The binder, an antibody Fv, covered a patch of aspartate 1-decarboxylase made up of an arginine-bearing loop near the C-terminus, the strand that follows it, a neighbouring glycine-containing loop, and the edges of nearby strands and a helix. All structures and binding outcomes described here were predicted by computation, and none was measured.

Target sequence: MRWVLRSKIHKATVTRTDLHYIGSITIDEDLLERVGLWPGEKVLIVSNTTGMRLETYVITGRRGSGEVCMNGASAHLIKAGEEIIIMGFELTDKPIAPRVVLVDRRNAVIEYLSDE

Starting design: VH: QVQLVESGGGVVRPGRSLRLSCAASGFTFSKYNMNWVRQAPGKGLEWVAYIYAKGGDSYYRDSVKGRFTISRDDSKNTLYLQMNSLRTEDTAVYYCARENSDYSDYDSPDYALLVWGLGTTVTVSS VL: DIVMTQSPLSLSVTPGEPASISCRSSQSLVLADGDSLLDWYLQKPGHSPQLLIYLASNRASGVPDRFSGSGSGTEYTLKISRVEAEDVGVYYCMQSFLQHFTFGQGTKLEIK

Here is the predicted structure of the unmutated complex.
């Protein structure tokens, strides 16, 4: 079995942070559904702005808001206004086609990308 | 010369439908995100919806979501707003607006509304 | 949604004098690189809105240099160094930081 990319939100902008909330990342529920991420799912977050990498879990944000909020201790590492990549992986013996979206700075989907 | 011209406004009763059109000229329409902004009589500006170029998604203010559909026909250089289940609070002048940056510059944070039409009036009354 | 609050809502100015309009947002509009997703528009009487300032401080093409924008975070200001008769109208700030664009309630500028 191999860990394979299943979901990716490419170049999202962190819209705010909440240092005092439970450690997680809040993501607009519409974005989650477009790439197949579930509430509670573990994700890898990589900042294109700083090179920072961390793992956390997803909670839902308001649909159509474009919200991407770093909560808890992750707010020390990745700040509002940073550009990030959000990735979900699947442990599988079968090749899969990941669901990948490119977003603009207001986190609106501008393109659906293939894994190629 | 860059131009946007709206049409399709009128007077209708609540619950009816209207379709607004916005004819674009003087620029490569297919490269730009497009917006509808409205203004109720004597009131301020209110964003309604936008649609992304190149098969991108559409986004709506909450009060029109599910009732209004923004669409575009790049072969006709035309933006549309299908307005269903109209309410009296939808009464406004509706402006077509083009964003400043084209689609290919998606790293740019510039979503300012540079080009505006003259507007078309929608009146919803009994 | 981000709430945009303008102050004052109405302003009377003697020609040649400066004017200042403020806009406050319910959350920061600033990206990590320093850009603020805040624009200013003028709607002259009987006309469509026109863009004055984008990204908080950049003048749109053709806008006189007596107009300037400043601010960051949650507070933004539009200044007119010397008001002219043609500057009469309603001024709006708009945020484009979130997907749902929102405008301030408008500031009506009049000549005394």

Numbering runs sequentially along each chain and follows no antibody scheme. Binder residues carry the prefix VH or VL, and residues without a prefix belong to the target.

In the starting model, R105 formed salt bridges with VL D33 and VL D35. Its neighbour R106 paired with VH E99 and lay among the rings of VH Y50, VH Y52, VH Y111 and VL F101. CDR-H2 and CDR-H3 extended over A108 and I110, while CDR-L3 reached T15 and the loop from G64 to G66. Each variant was built on the best design so far, the incumbent, and compared with it.

Following VL Q27H and VL D33Y, the binder was predicted to bind the target more weakly. Both positions lie in CDR-L1, where VL Q27 had only grazed T15 and VL D33 had formed a salt bridge with R105. The variant could not be placed reliably on the target, so its contacts were unknown. Removing a carboxylate beside an arginine seemed the likelier cost, although the substitutions were not tested separately.

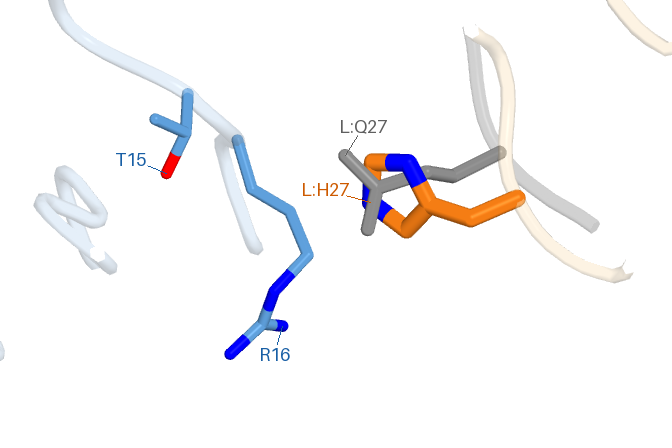
VL Q27H is shown near T15 and R16, with the old side chain in gray, the new one in orange and the target residues in blue. Throughout, dashed lines are the polar contacts of just the one model drawn; the text follows the consensus of the predictions, so the two can differ.

Note: VH G56W was expected to weaken the complex with the target. This CDR-H2 glycine had made no lasting target contact, and the tryptophan variant gave no dependable model, so contacts did not explain the result. The indole may have been too large for the site, or the loop may have needed the backbone freedom of glycine.

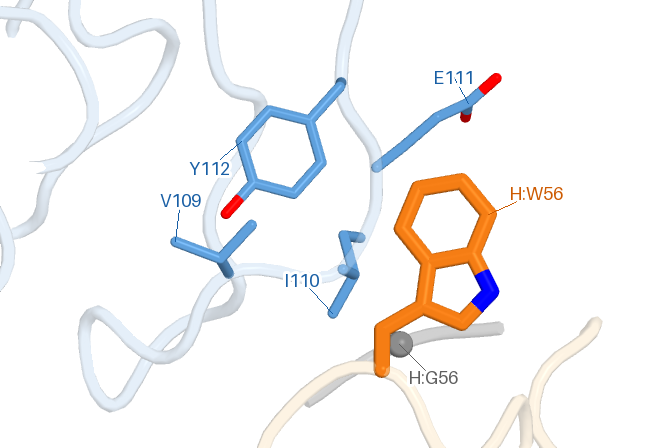
VH G56W is shown with the target stretch from V109 to Y112.

With VH Y111N and VL A32I, the predicted affinity for the target fell sharply. VH Y111 in CDR-H3 had rested against R105 and R106 and hydrogen-bonded to the R105 backbone, while VL A32 in CDR-L1 had shared a main-chain hydrogen bond with G81. The variant's binding mode was uncertain. Asparagine cannot offer an arginine the broad face of a ring, and a branched isoleucine could crowd a close backbone approach, so either might have been responsible.

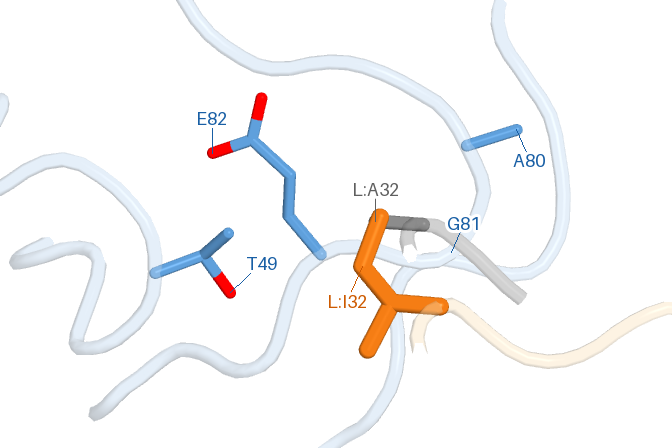
VL A32I is shown with T49, A80, G81 and E82.

What VH Y52A did to modelled binding was weaken it greatly. This CDR-H2 tyrosine had hydrogen-bonded to D104 and R106 and lain against both, as well as against A108 and I110. No trustworthy complex emerged for the alanine variant. As a lone substitution it showed that the position mattered, but left open whether the hydrogen bonds or the bulk had been missed.

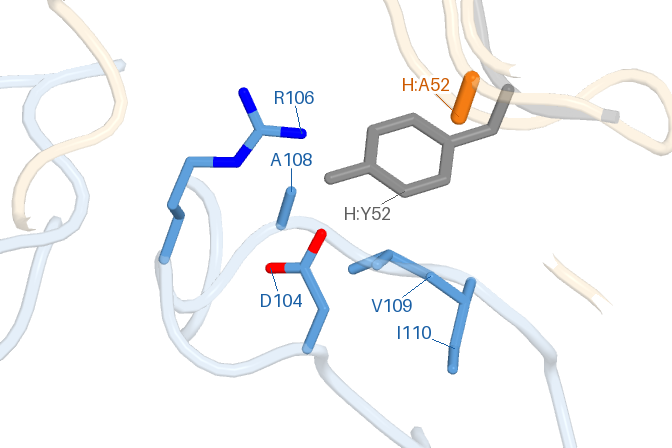
VH Y52A is shown with D104, R106, A108 and I110.

The binder bearing VH Y103I and VH P109Y underperformed the incumbent in the prediction. Within CDR-H3, VH Y103 had brushed I110 and VH P109 had sat against R105. The new side chains could not be located with confidence. Replacing proline may have loosened the loop while pushing a large ring toward R105, but a cost from the isoleucine could not be excluded.

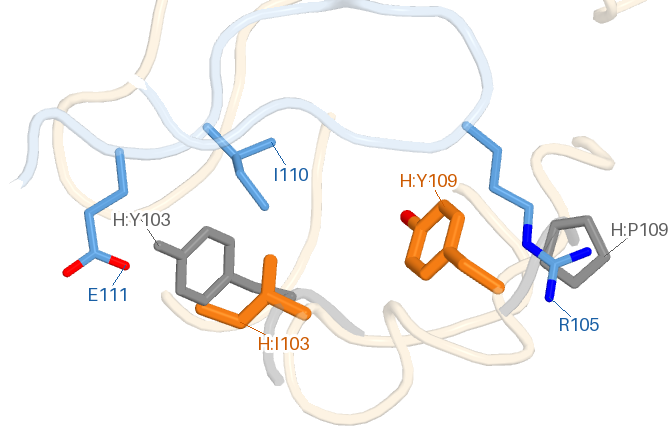
VH P109Y and VH Y103I are shown near R105, I110 and E111, with the variant laid onto the earlier design's pose.

Following VH D107T, the binder was predicted to bind about as strongly as before. The CDR-H3 aspartate had made a salt bridge with K11 and a backbone hydrogen bond to R105, whereas threonine held no persistent contact. The ion pair apparently contributed little, as is common when water competes for both charges. The substitution was not kept.

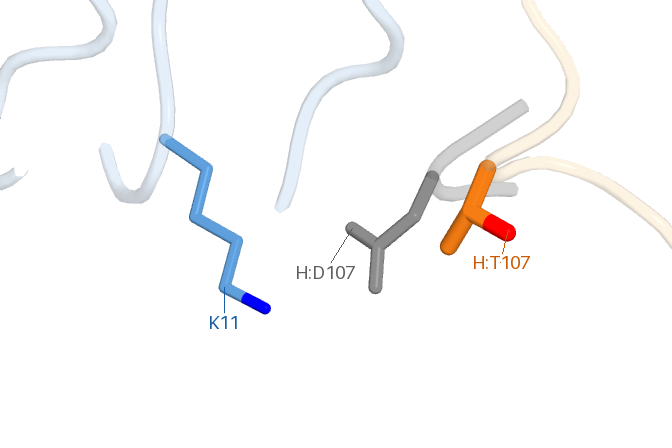
VH D107T is shown with K11.

Note: VH Y106P together with VL A32L was expected to weaken the complex. VH Y106 in CDR-H3 had covered K11, L102 and I110, and VL A32 had met the backbone of G81. The variant's placement was unresolved. Proline would remove the aromatic surface and constrain the loop. A larger residue at VL 32 had again accompanied a loss, but it was never tried alone. The starting design remained the incumbent.

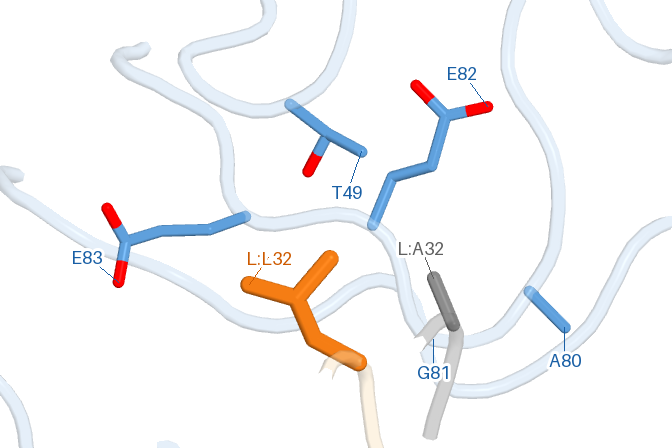
VL A32L is shown with T49 and the stretch from A80 to E83.

With VH G55T and VL Q99R, the computed affinity rose substantially. In CDR-L3, VL Q99 had lain against S65, G66, R106 and A108 and hydrogen-bonded to the N107 backbone. Arginine kept that bond, added bonds to the backbones of G64 and R106, and formed a salt bridge with D28. Its long reach and hydrogen-bond donors plausibly suited a site lined with backbone carbonyls.

In CDR-H2, VH T55 lightly touched V109 and I110, where glycine had held no regular contact. Elsewhere, VL D1 lost its salt bridge with R62 and VL H100 its hydrogen bond to G64. The gain could not be divided between the two substitutions, and both were carried forward in the new incumbent.

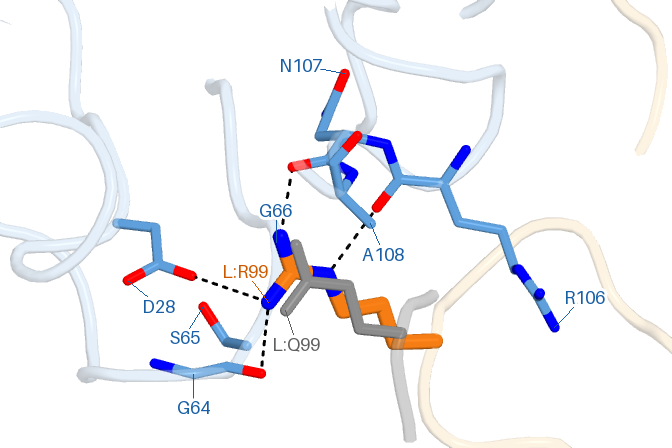
VL Q99R is shown with D28, G64 to G66, and R106 to A108.

What VH Y52M and VH S108D did to predicted binding was strengthen it. Methionine gave up the tyrosine's hydrogen bonds to D104 and R106 and retained only the contact with A108. In CDR-H3, VH S108 had skimmed R105, and the aspartate found no stable partner. VH D107 regained a salt bridge with K11, while VH P109 and VL D35 lost their hold on R105 and VH Y111 lost a hydrogen bond to D104.

These contacts did not account for the improvement. Set beside the alanine result, it suggested that VH 52 needed a sizeable hydrophobic side chain more than a hydroxyl. The variant became the incumbent, with both substitutions.

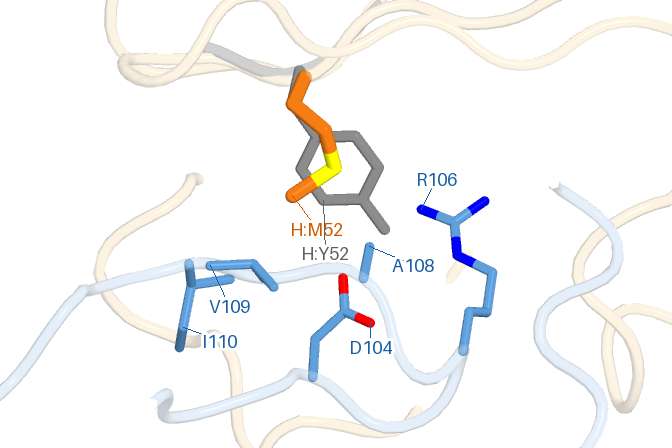
VH Y52M is shown with D104, R106, A108 and I110.

The binder bearing VH Y103N and VL F97Y was predicted to underperform the incumbent by a wide margin. VH Y103 had by now settled against I110 and hydrogen-bonded to its backbone, whereas asparagine hardly reached it. In CDR-L3, VL F97 had leaned on T15 and G81, and tyrosine exchanged this for a hydrogen bond to the V14 backbone. VH M52 gained contact with I110 and VH T55 with V109, evidently without compensating. Lost nonpolar contact at either substituted site was a possible cause.

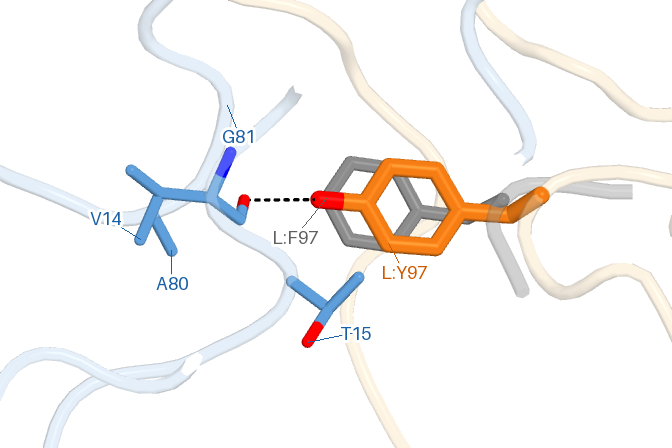
VL F97Y is shown with V14, T15, A80 and G81.

Following VH M52Y and VL H100P, the binder was expected to bind about as strongly as the incumbent. The restored tyrosine recovered its hydrogen bonds to D104 and R106 and spread over A108 and I110. In CDR-L3, histidine had made glancing contact with R62, G64 and S65, and proline did so only with R62. Among other shifts, VH Y59 moved from A108 to G64 and VH Y50 came away from R106. The richer contacts at VH 52 came with no net gain, and the incumbent stayed.

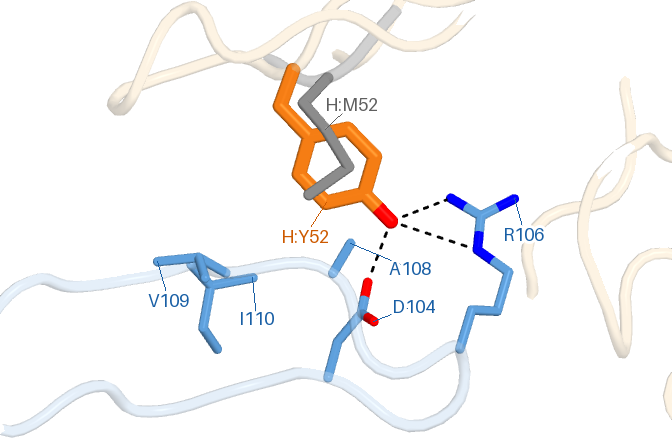
VH M52Y is shown with D104, R106, A108 and I110.

With VH T55G and VL L31G, the modelled affinity fell steeply. VH T55 had rested on I110, and VL L31 in CDR-L1 on R105. Glycine at VH 55 made no consistent contact, glycine at VL 31 merely brushed G81, and VL A32 drew away from T49 and E82. Both substitutions removed contact surface and probably made their loops more flexible, so neither could be singled out.

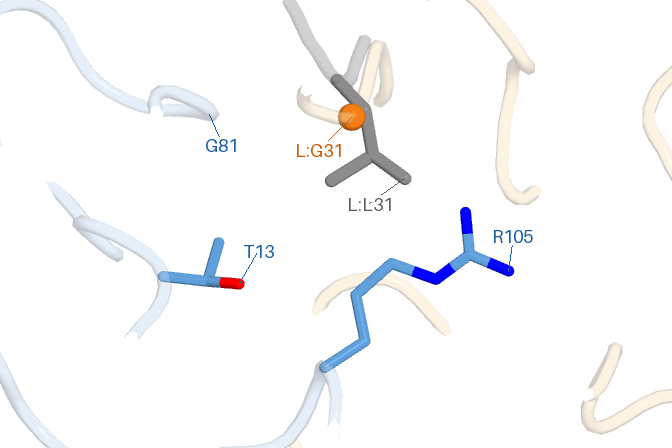
VL L31G is shown with T13, G81 and R105.

What VL H100P alone did to computed binding was strengthen it. Proline had no sustained target contact in place of the histidine's faint ones with R62, G64 and S65, so the benefit was presumably indirect, perhaps from stiffening CDR-L3 next to VL R99. VL D35 recovered its salt bridge with R105, the VH P109 backbone hydrogen-bonded to the same arginine, and VH Y59 reached G64. Contacts lapsed between VH Y106 and L102, VH D107 and K11, and VH Y111 and the side of R105.

This variant became the incumbent. Because the same proline had brought no gain when combined with VH M52Y, methionine appeared preferable at VH 52 in this background.

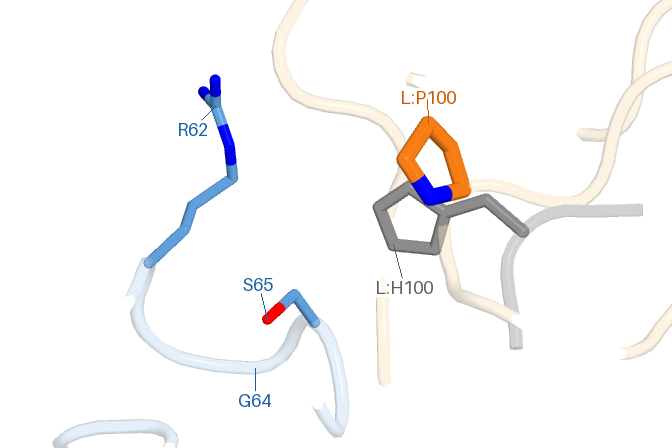
VL H100P is shown with R62, G64 and S65.

The binder bearing VL L37F and VL L98D fell far short of the incumbent in predicted binding. VL L37 in CDR-L1 had lain against R106, and VL L98 in CDR-L3 against T15 and E67. No reliable arrangement was obtained for the variant. Aspartate would bring a negative charge close to E67, and phenylalanine might overfill the space beside R106, but both explanations remained conjecture.

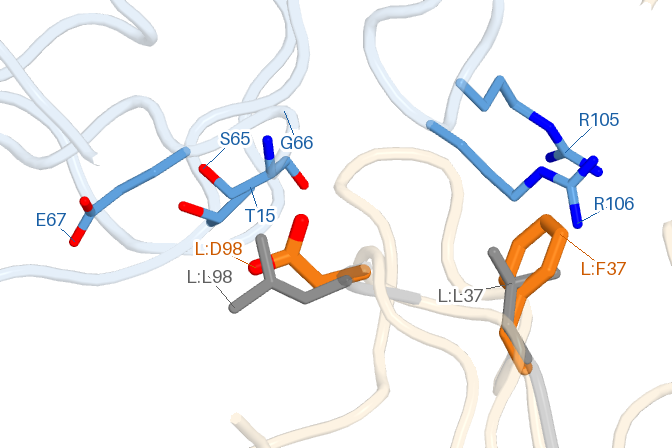
VL L98D and VL L37F are shown near T15, E67, R105 and R106, with the variant laid onto the earlier design's pose.

Following VL F97M, the binder was predicted to bind about as strongly as before. Phenylalanine had sat against T15, while methionine only skirted T15 and R106. VH Y111 gained contact with D104 and R105, and VL L98 with S65, as VH Y103 left I110. A flexible nonpolar side chain seemed an adequate replacement for the ring, but it was not adopted.

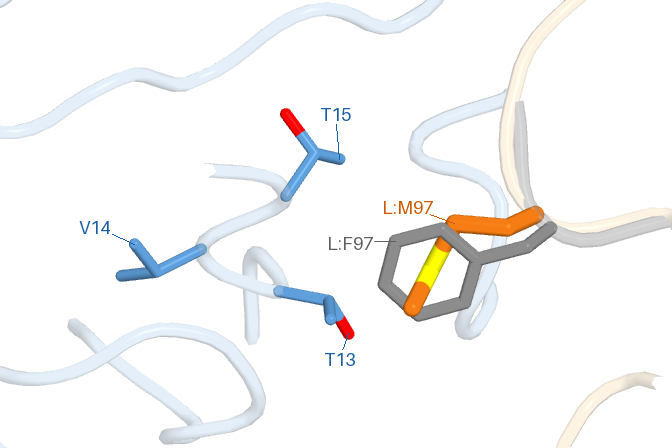
VL F97M is shown with T13, V14 and T15.

The best design overall carried VH Y52M, VH G55T, VH S108D, VL Q99R and VL H100P. It ranked far above the start in predicted binding, and its interface was modelled with confidence.

Final design: VH: QVQLVESGGGVVRPGRSLRLSCAASGFTFSKYNMNWVRQAPGKGLEWVAYIMAKTGDSYYRDSVKGRFTISRDDSKNTLYLQMNSLRTEDTAVYYCARENSDYSDYDDPDYALLVWGLGTTVTVSS VL: DIVMTQSPLSLSVTPGEPASISCRSSQSLVLADGDSLLDWYLQKPGHSPQLLIYLASNRASGVPDRFSGSGSGTEYTLKISRVEAEDVGVYYCMQSFLRPFTFGQGTKLEIK

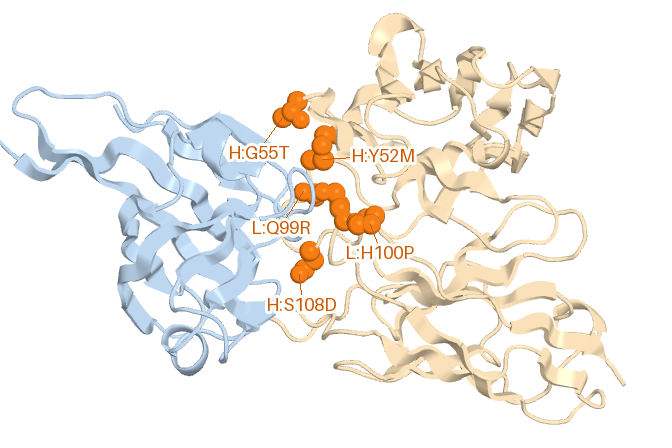
The whole final complex is shown with the target in pale blue, the binder in pale orange and the side chains that differ from the start as orange spheres.

Taken together, the predictions favored a binder that enclosed R105 and R106 with acidic groups for their charges and nonpolar surfaces for their long side chains. In the final model, VL D33, VL D35 and VH E99 supplied the acids, and VL L31, VL L37, VL F101, VH Y50 and VH Y111 supplied the surfaces. Over A108 and I110, the favored combination was a sizeable hydrophobic residue at VH 52, preferably methionine, with threonine at VH 55 and tyrosines at VH 103 and VH 106.

In CDR-L3, the predictions favored nonpolar residues at VL 97 and VL 98 against T15, followed by arginine and proline. VL R99 bridged the backbones of G64 and R106 in the final model, although its salt bridge with D28 did not persist. The salt bridge to K11 appeared dispensable.

The clearest things to avoid were alanine at VH 52 and tryptophan at VH 56. On the less certain evidence of paired substitutions, the predictions also disfavored stripping acids or nonpolar cover from the arginines, replacing the tyrosines beside I110, enlarging VL A32 next to G81, and placing an acid beside E67.